Reading an antibody interface on a thioredoxin domain, one substitution at a time

The target is a thioredoxin domain-containing protein from the Burkholderia cepacia complex; its sequence is: MLKVESPAQLSGQVLTASKALLFLTKPGCPESPVVKDRLERIAGRNSSLVIAMADMSRVPGLATVLKVSQSPTVVLFRRGQRISELTGRMTGMQIQALVDSVHW

The binder is an antibody Fv, and its starting heavy-chain and light-chain sequences are: VH: EVQLVESGGDLVKPGGSLKLSCAASRFYFILSQMSWVRQTPDKRLEWVATILYNGSKKYYPDSVKGRFTISRDNAKNTLYLQMSSLRSEDTAMYYCARNFFTPIDYWGQGTSVTVSS VL: DVVMTQTPLSLPVSLGDQASISCRSSQSLSLSNGNSFLHWYLQKPGQSPKVLMYKASNRASGVSDRFSGSGSGTDFTLKISRVEAEDLGVYFCSQTLDIRITFGAGTKLELK

Co-folded model of the target and the binder:
């Protein structure tokens, strides 16, 4: 899983991918370890899927730019286009359904 | 308060070349896909080119593929369109456009290109 | 390419009228999750286009709640509940289902 620590990493490593999930979290979020585990399992089944995480508190302006206020949030990107997202508690099945909602 | 300012539009003869520039400010340029869209004299809008965030991929419609090249300089916050083998059909107002994760959400004021004998 | 068809091409109105503009696409613009990649722009006289609505039903920042968007699949509608003078101009629909962007021919909203 890629760790996004700057806008340059977001643009160069995540937004250029044909299919990507960006996991947005905050410090102390109790759901973050569970979501991270589910994302890693999904990536293991989808070799073309880029998965990344970002701590919204450590990347200047990221929450504002992405208009995301809740943790956890998982955003689906297709070639840098924001397709859809999940917020709060989420299951592996819901994350997989998000991925499957888009023709690649 | 996003700012996109195009320049470089001119009158050119068929077969000629022209390079357009767009100065961008007041946003994270590297987090934006950038596009050129033209408005022809009949007022129709036509997408001309898109460049991904770091310049890694570039996309064109068949009408300009092989004649136009989009490029960006992320250090200077500048977008470019190199046009060659210009035709009368390329006469239009050329807009610099920001794609912010989905729609074009900001358009510049445009720069005029006229291709005429 | 995805062909976008707007109707009507000209829409004469009186101030205070409701207005309705249709946009149809040659392919579905909707994903299985319901998100639609259809957007609306307004170009006022002498100005560049500005985003009005995105993803069919979401108003862009600063856009009056007099504007509403609806539709899915291949059929979309923009409505203006009470036309004001600042609403006059040309409305374009556009799709971004893939990287390739296409636009409707425009609908001119003008006074009778």
């Amino acid at each position: 899983m890629l760790k996004v620590e700057s806008p340059a990493q977001l643009s160069g490593q995540v937004l250029t991918a044909s299919k990507a999930l960006l996991f947005l979290t905050k410090p102390g979020c109790p759901e973050s370890p569970v979501v991270k585990d589910r994302l890693e399992r999904i990536a293991g089944r989808n070799s073309s899927l880029v998965i990344a995480m970002a701590d919204m508190s450590r990347v200047p302006g990221l929450a504002t730019v992405l208009k995301v206020s809740q943790s956890p949030t998982v955003v689906l990107f297709r070639r840098g286009q924001r397709i859809s997202e999940l917020t709060g508690r989420m299951t592996g099945m819901q994350i997989q359904a998000l991925v499957d909602s888009v023709h690649w | 308060e996003v700012q996109l300012v195009e320049s470089g539009g001119d009158l050119v003869k068929p077969g000629g070349s022209l390079k357009l520039s767009c100065a961008a400010s007041r946003f994270y340029f590297i987090l934006s896909q950038m596009s050129w869209v033209r408005q022809t004299p009949d007022k129709r809008l036509e997408w001309v080119a898109t460049i991904l965030y770091n310049g890694s991929k570039k996309y064109y419609p068949d009408s300009v593929k092989g004649r136009f090249t989009i490029s960006r300089d992320n250090a200077k916050n500048t977008l470019y369109l190199q046009m060659s083998s210009l035709r009368s059909e390329d006469t239009a107002m050329y807009y610099c456009a920001r794609n912010f994760f989905t729609p074009i959400d900001y358009w510049g004021q445009g720069t005029s290109v006229t291709v005429s004998s | 390419d995805v062909v976008m068809t707007q109707t009507p091409l000209s829409l004469p109105v009186s101030l205070g009228d409701q207005a309705s503009i249709s946009c149809r696409s040659s392919q579905s613009l909707s994903l299985s999750n319901g998100n639609s990649f259809l957007h609306w722009y307004l170009q006022k006289p002498g100005q560049s286009p500005k985003v009005l609505m995105y993803k069919a039903s979401n108003r862009a920042s600063g856009v009056s709640d007099r504007f509403s968007g609806s539709g899915s699949g291949t059929d979309f509608t923009l409505k203006i509940s009470r036309v004001e003078a600042e609403d006059l101009g040309v409305y374009f629909c556009s799709q971004t289902l893939d990287i390739r962007i296409t636009f409707g021919a425009g609908t001119k909203l003008e006074l009778k």

Every structure and outcome here is computed, not measured: a model predicts each complex, and each effect comes from comparing the interface scores of those predictions. Residues are numbered sequentially along each chain.

Summarise the predicted binding consequence of a variant with two substitutions, heavy-chain Q33->N in CDR-H1 and light-chain L31->W in CDR-L1.
Result: Binding is predicted to be greatly reduced, so the running best remains the starting design. There, heavy-chain Q33 hydrogen-bonds to the backbone of the target's R79, while light-chain L31 only grazes I83, S101 and V102. In the variant the model settles on no reliable placement for either new side chain, and the pair can't be untangled from this result alone.

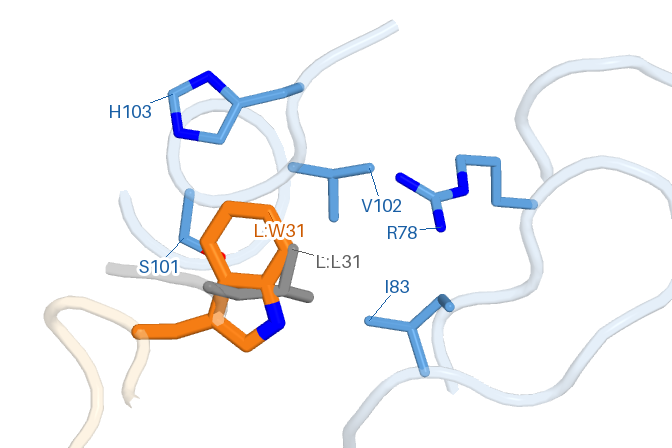
Light-chain L31->W, with the old side chain in gray, the new one in orange, and target residues R78, I83, S101, V102 and H103 in blue. The close-ups each come from a single predicted structure, whose polar contacts are dashed; only those that persist from model to model count as bonds in the text.

If we swap in light-chain L31->W by itself, is the binder predicted to hold onto the target any differently?
Result: Yes, it is predicted to lose hold, and the running best stays as it was. The tryptophan does find partners, packing against the target's R78 and V102 where leucine made only light contact, and light-chain D98 gains a salt bridge with R78. The added contacts don't explain the loss; perhaps so bulky a ring costs more to accommodate than it returns.

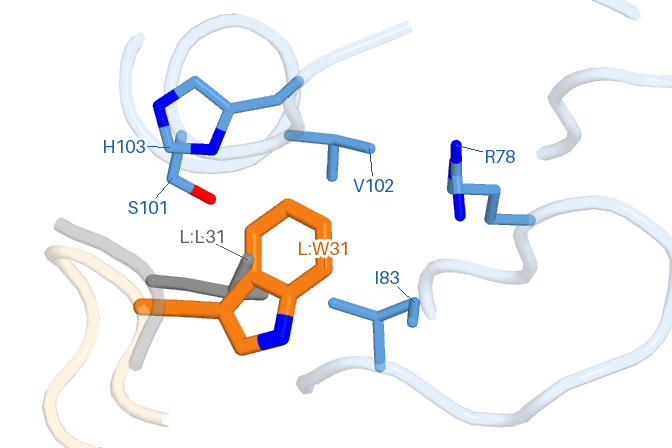
Light-chain L31->W as a single substitution, beside target residues R78, I83, S101, V102 and H103.

What is the expected affinity change when heavy-chain Y59->F, in CDR-H2, is combined with light-chain T96->S, in CDR-L3?
Result: None to speak of, so neither substitution is carried forward. Heavy-chain Y59 makes only slight contact with the target's R79, and F59 makes no lasting contact at all. Light-chain T96 uses its backbone to hydrogen-bond to Q81; with S96 that bond fades to a light touch, while light-chain L31 now packs on V102. One plausible reading is that the small loss and the small gain offset each other.

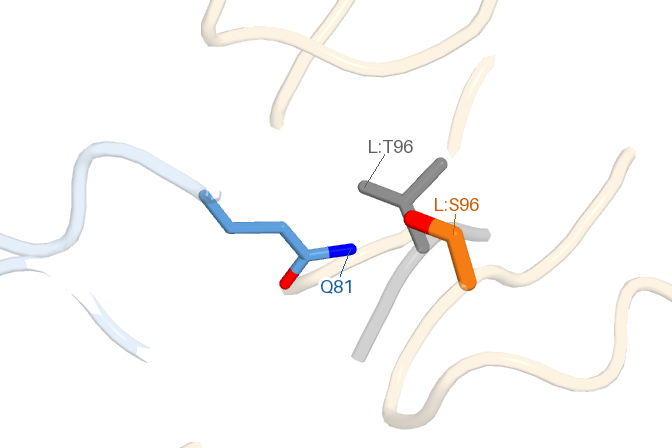
Light-chain T96->S, shown with target residue Q81.

Claim: the light-chain N35->S variant, changed in CDR-L1, is predicted to be a better binder than the running best. Agree or disagree?
Result: Disagree; it is predicted to be about equal, and N35 stays. The asparagine side chain hydrogen-bonds to the backbone of the target's I83, whereas the shorter serine merely brushes that residue. Light-chain N33 also loses its hydrogen bond to S84, though L31 gains packing on V102. The polar contacts given up here seem to be worth little on balance.

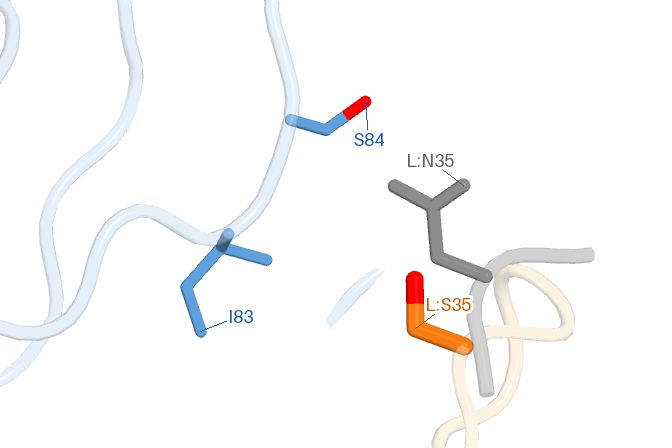
Light-chain N35->S, shown with target residues I83 and S84.

Summarise the predicted binding consequence of joining heavy-chain Y53->F, in CDR-H2, to heavy-chain F101->E, in CDR-H3.
Result: Strongly reduced binding is predicted, and the running best is unchanged. Y53 packs on the target's S11, L15 and G80 and hydrogen-bonds to the backbone of G80. F101 sits among L15, V65, L66 and F77, and shares a backbone-to-backbone hydrogen bond with R82. Neither replacement gets a trustworthy placement. A negative charge among those greasy residues is a likely culprit, but the two substitutions aren't separated.

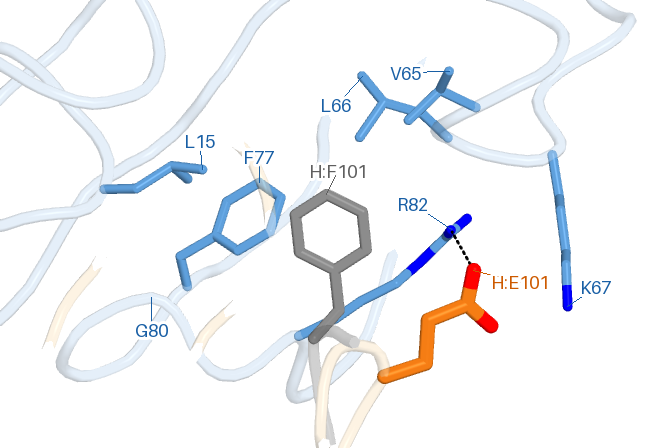
Heavy-chain F101->E, shown with target residues L15, V65, L66, K67, F77, G80 and R82.

If we swap in heavy-chain T102->D, next door in CDR-H3, is the binder predicted to hold on any differently?
Result: Not really; the prediction is much the same as before, and T102 stays. Both the threonine and the aspartate make only slight contact with the target's R82, so the attraction one might expect between opposite charges doesn't seem to be realised. Elsewhere, heavy-chain F101 gains packing on R82, while light-chain S32 loses its hydrogen bond to the backbone of S101.

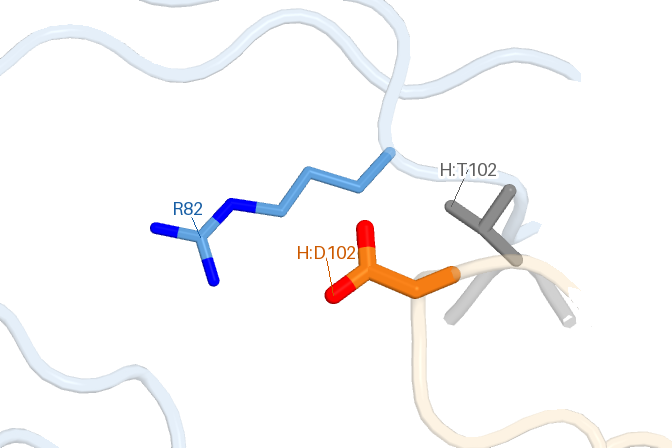
Heavy-chain T102->D, shown with target residue R82.

What is the expected affinity change for heavy-chain Q33->N on its own?
Result: A large decrease is predicted, and Q33 is kept. The glutamine side chain hydrogen-bonds to the backbone of the target's R79; for asparagine, the model offers no dependable position. Asparagine carries the same amide on a shorter side chain, so it may fail to reach its partner in this setting. The very first variant, which shares this substitution, also falls far behind.

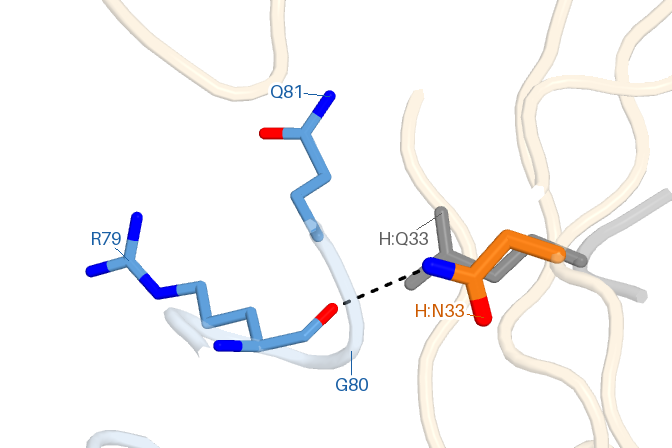
Heavy-chain Q33->N, shown with target residues R79, G80 and Q81.

Claim: a variant with heavy-chain Q33->H and light-chain N35->D is predicted to bind better than the running best. Agree or disagree?
Result: Disagree; it is predicted to bind far worse, and both original residues remain. Q33 and N35 each hydrogen-bond to target backbone, at R79 and I83 respectively, and neither new side chain is placed with confidence. Position 33 has already proved sensitive, while N35->S was harmless, but aspartate also brings a negative charge that serine does not. Blame can't be assigned between the two.

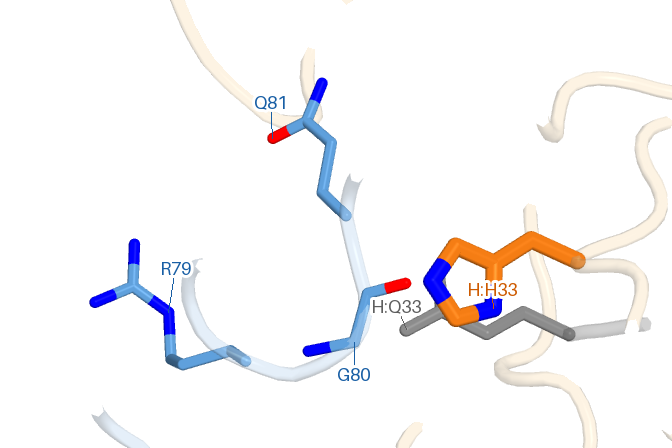
Heavy-chain Q33->H, shown with target residues R79, G80 and Q81.

Summarise the predicted binding consequence of changing CDR-H1 twice, with heavy-chain Y28->K and L31->W.
Result: Reduced binding is predicted, and the running best holds its place. Y28 packs on the target's P7 and V65 and hydrogen-bonds to the backbone of P60; K28 scarcely meets V65. W31 spreads over S6, P7, L10, V59, G61, L62 and V65, far more than leucine's P7, L10 and S11. Yet heavy-chain I30 loses its packing on A8 and its backbone hydrogen bond to S11, and Q33 loses R79. The broad new contact apparently doesn't repay those losses.

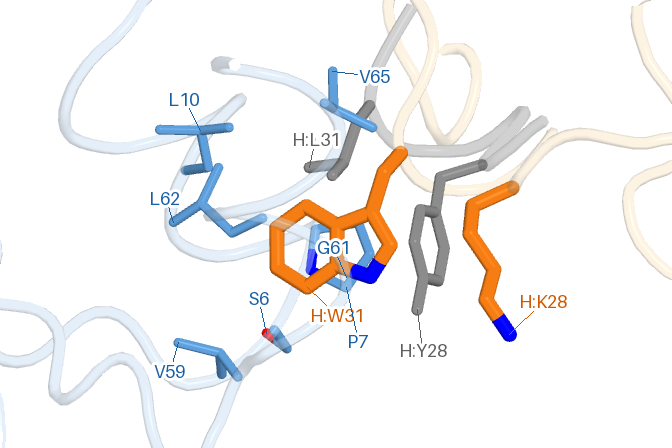
Heavy-chain Y28->K and L31->W, with the old binder laid onto the new pose, near target residues S6, P7, L10, V59, G61, L62 and V65.

If we swap in heavy-chain L31->Y together with heavy-chain F101->E, is the binder predicted to keep its grip?
Result: No, it is predicted to lose hold badly, and neither substitution is kept. L31 packs on the target's P7, L10 and S11, and F101 on L15, V65, L66 and F77; neither replacement is placed reliably. This is the second steep predicted fall to include F101->E, which fits the idea that a charge is unwelcome there, though each time it had a companion.

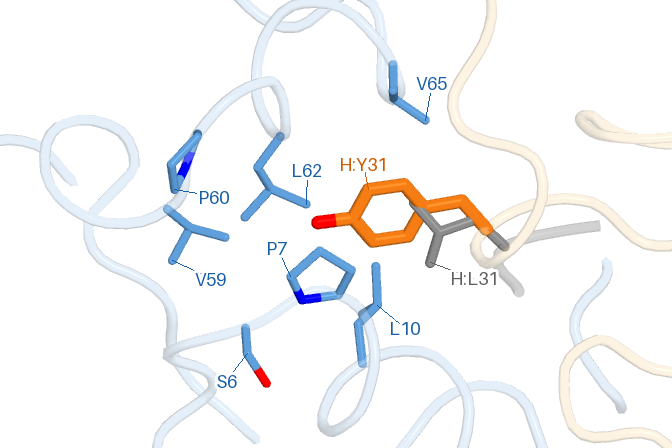
Heavy-chain L31->Y, shown with target residues S6, P7, L10, V59, P60, L62 and V65.

What is the expected affinity change for heavy-chain F100->Y, in CDR-H3, plus light-chain L31->F, in CDR-L1?
Result: Next to none is predicted, so the running best is still the starting design. Y100 packs on the target's V65 just as F100 does. Light-chain F31 packs on I83 and V102, firmer contact than leucine has, but N33 loses its hydrogen bond to S84 and K55 loses its bond to the backbone of R82. Gains and losses may simply cancel.

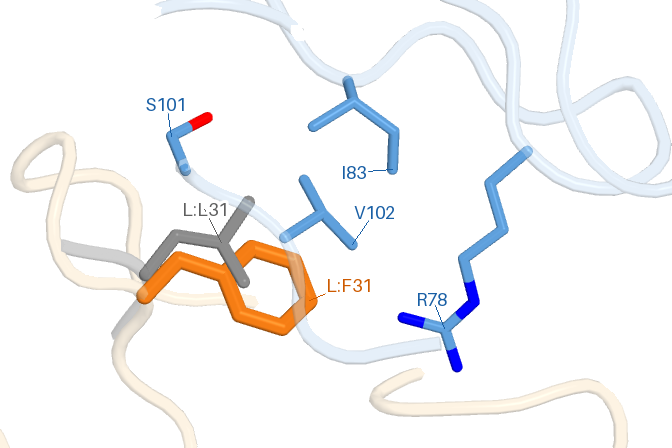
Light-chain L31->F, shown with target residues R78, I83, S101 and V102.

Claim: changing two neighbours in CDR-L1, light-chain S32->T and N33->S, is predicted to give a better binder than the running best. Agree or disagree?
Result: Disagree; it's predicted to be about equal, and S32 and N33 stay. S32 hydrogen-bonds to the backbone of the target's S101, and N33 bonds to S84 and packs on S101. Their replacements make only light contact, with T32 near D100 and S101 and S33 near S101. Heavy-chain F101 gains packing on R82, which may help to balance the account.

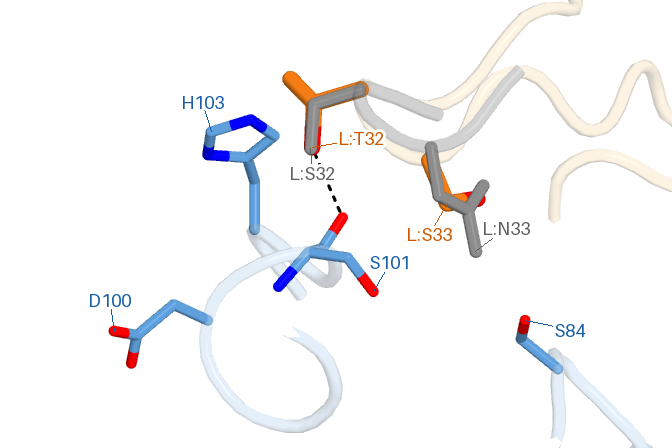
Light-chain S32->T and N33->S, shown with target residues S84, D100, S101 and H103.

Summarise the predicted binding consequence of pairing heavy-chain Y53->S, in CDR-H2, with light-chain S30->V, in CDR-L1.
Result: Enhanced binding is predicted, and both substitutions enter the running best. S53 swaps the tyrosine's contacts with S11, L15 and G80 for a hydrogen bond to the target's S11. Around it, heavy-chain L31 adds packing on L15, and Q33 both packs on and hydrogen-bonds to Q81, though I30 gives up P7. The smaller side chain may let its neighbours settle closer. Light-chain residue 30 has no lasting target contact before or after, but its share of the gain is untested.

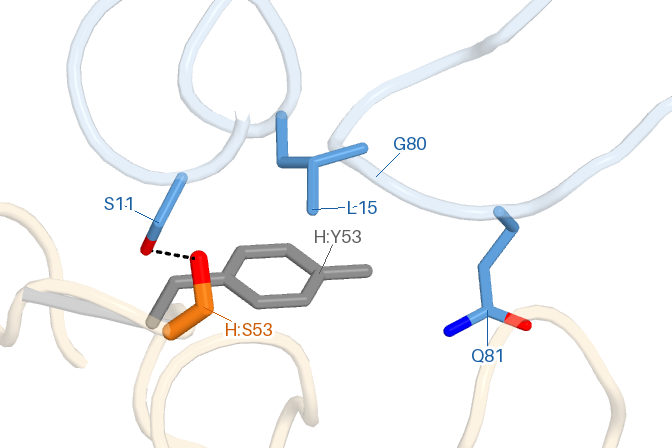
Heavy-chain Y53->S, shown with target residues S11, L15, G80 and Q81.

Now that the running best carries heavy-chain S53 and light-chain V30, if we swap in heavy-chain Q33->N again, is the binder predicted to hold on any differently?
Result: Yes, this time it is predicted to hold on better, and N33 is carried forward. The asparagine keeps the hydrogen bond to the backbone of the target's R79 and gives up the contacts with Q81. The contacts alone don't explain a gain. What is clear is that the same substitution has opposite predicted effects in two backgrounds, so its surroundings matter.

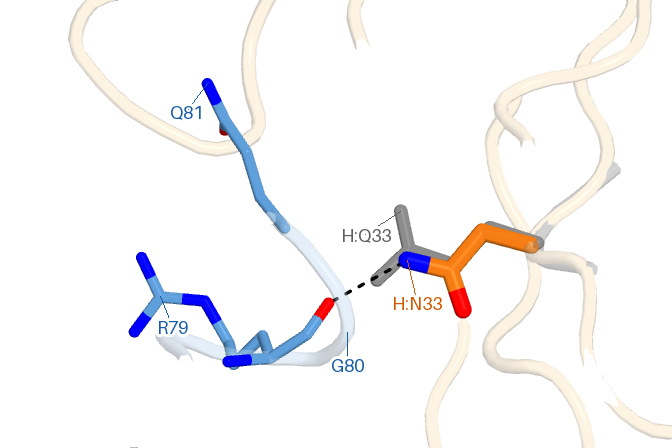
Heavy-chain Q33->N in the background with S53 and V30, shown with target residues R79, G80 and Q81.

What is the expected affinity change when heavy-chain F100->L and T102->D, both in CDR-H3, are added to that running best?
Result: An increase is predicted, and both join the running best. L100 no longer has the lasting contact with the target's V65 that F100 had. D102 packs on Q81, where T102 had no steady partner, and light-chain K55 regains a hydrogen bond to the backbone of R82. Those new polar-side contacts may outweigh the lost packing. T102->D was neutral alone in the starting design, but here neither substitution can claim the credit.

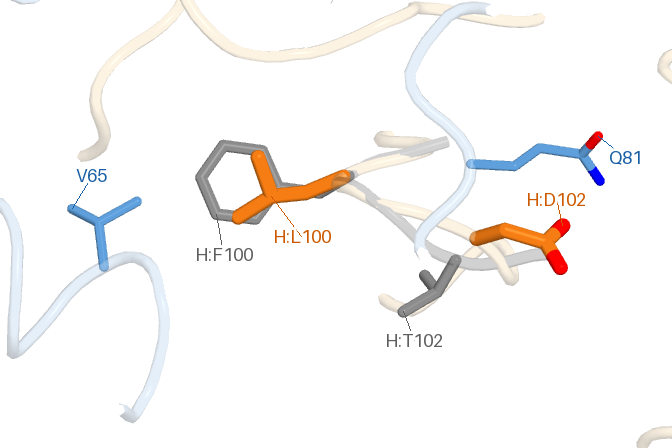
Heavy-chain F100->L and T102->D, shown with target residues V65 and Q81.

Claim: a variant with heavy-chain S53->Y, restoring the original CDR-H2 residue, and light-chain I99->G, in CDR-L3, is predicted to be a better binder than the running best. Agree or disagree?
Result: Disagree; it is predicted to bind far worse, and S53 and I99 stay. S53 hydrogen-bonds to the target's S11, and I99 packs on R79. Neither replacement is placed with confidence. Glycine has no side chain with which to cover R79, and tyrosine is much bulkier than serine; either could be at fault.

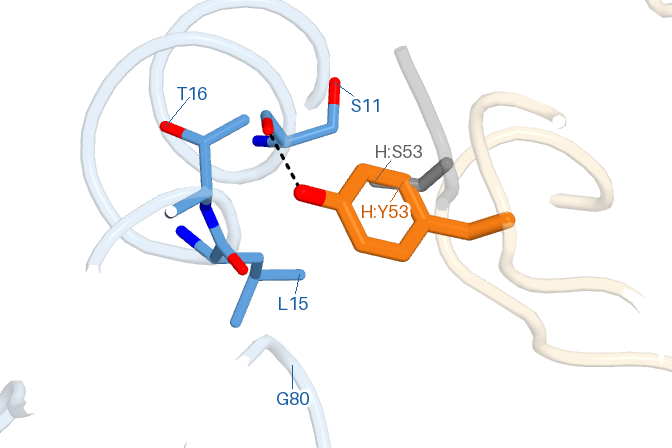
Heavy-chain S53->Y, shown with target residues S11, L15, T16 and G80.

Summarise the predicted binding consequence of heavy-chain S53->H alone.
Result: Greatly reduced binding is predicted, and S53 remains. On paper the histidine looks generous: it keeps the hydrogen bond to the target's S11, packs on S11, L15 and T16, and bonds to the backbone of L15 and T16. But heavy-chain L52 loses its packing on T16, and N54 loses G12. The larger ring may crowd its neighbours, though the contacts don't fully account for so large a drop.

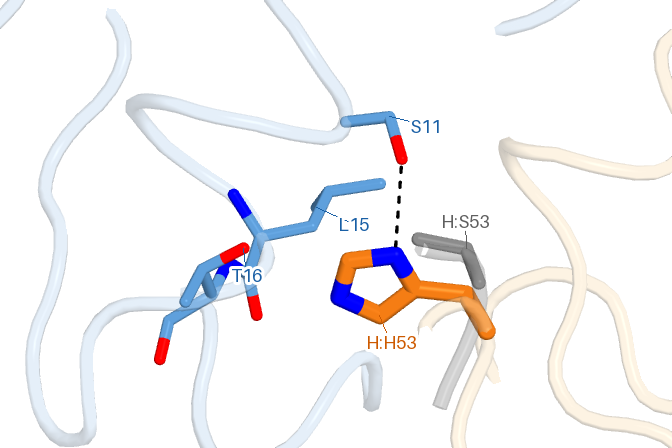
Heavy-chain S53->H, shown with target residues S11, L15 and T16.

The overall best is therefore the design with heavy-chain Q33->N, Y53->S, F100->L and T102->D and light-chain S30->V, predicted to be far better than the start. Its heavy-chain and light-chain sequences are: VH: EVQLVESGGDLVKPGGSLKLSCAASRFYFILSNMSWVRQTPDKRLEWVATILSNGSKKYYPDSVKGRFTISRDNAKNTLYLQMSSLRSEDTAMYYCARNLFDPIDYWGQGTSVTVSS VL: DVVMTQTPLSLPVSLGDQASISCRSSQSLVLSNGNSFLHWYLQKPGQSPKVLMYKASNRASGVSDRFSGSGSGTDFTLKISRVEAEDLGVYFCSQTLDIRITFGAGTKLELK

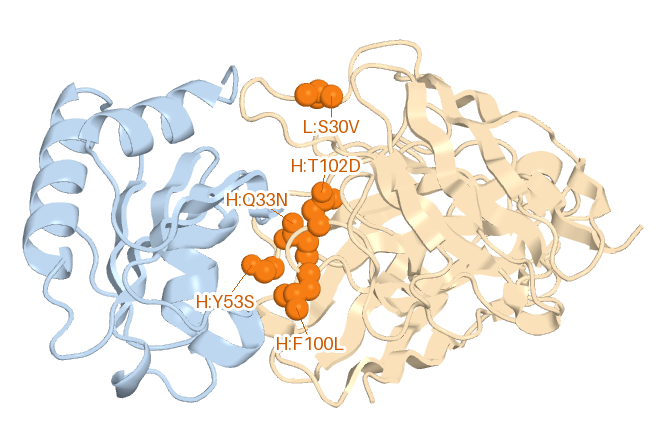
The whole final complex, with the target in pale blue, the binder in pale orange, and the side chains that differ from the start as orange spheres.

What, then, does this target want from a binder? The predictions favor a greasy heavy-chain core: Y28, I30 and L31 against the target's P7, A8, L10, L15 and V65, and F101 among L15, V65, L66 and F77. Aromatic replacements at heavy-chain 31 and a charge at 101 appear only in losing variants, always with a companion, so avoiding them is sensible rather than proven.

At heavy-chain 53 they favor a small polar residue that can bond to S11; histidine alone is predicted to be very costly there, and more contacts did not rescue it. At heavy-chain 33 they favor an amide reaching the backbone of R79, but whether glutamine or asparagine suits depends on the background, so a failed substitution can deserve a second look once its surroundings change. Leucine at 100 and aspartate at 102 are favored as a pair.

On the light chain, polar residues in CDR-L1 meet I83 and S101 and tolerate modest change, while tryptophan at 31 is best avoided. K55 bonds to the backbone of R82. In CDR-L3, the backbones of T96 and L97 bond to Q81 and R78, D98 offers the negative charge that R79 calls for, and I99 covers R79; of these, D98 and L97 were never varied, so their importance is inferred from contacts alone.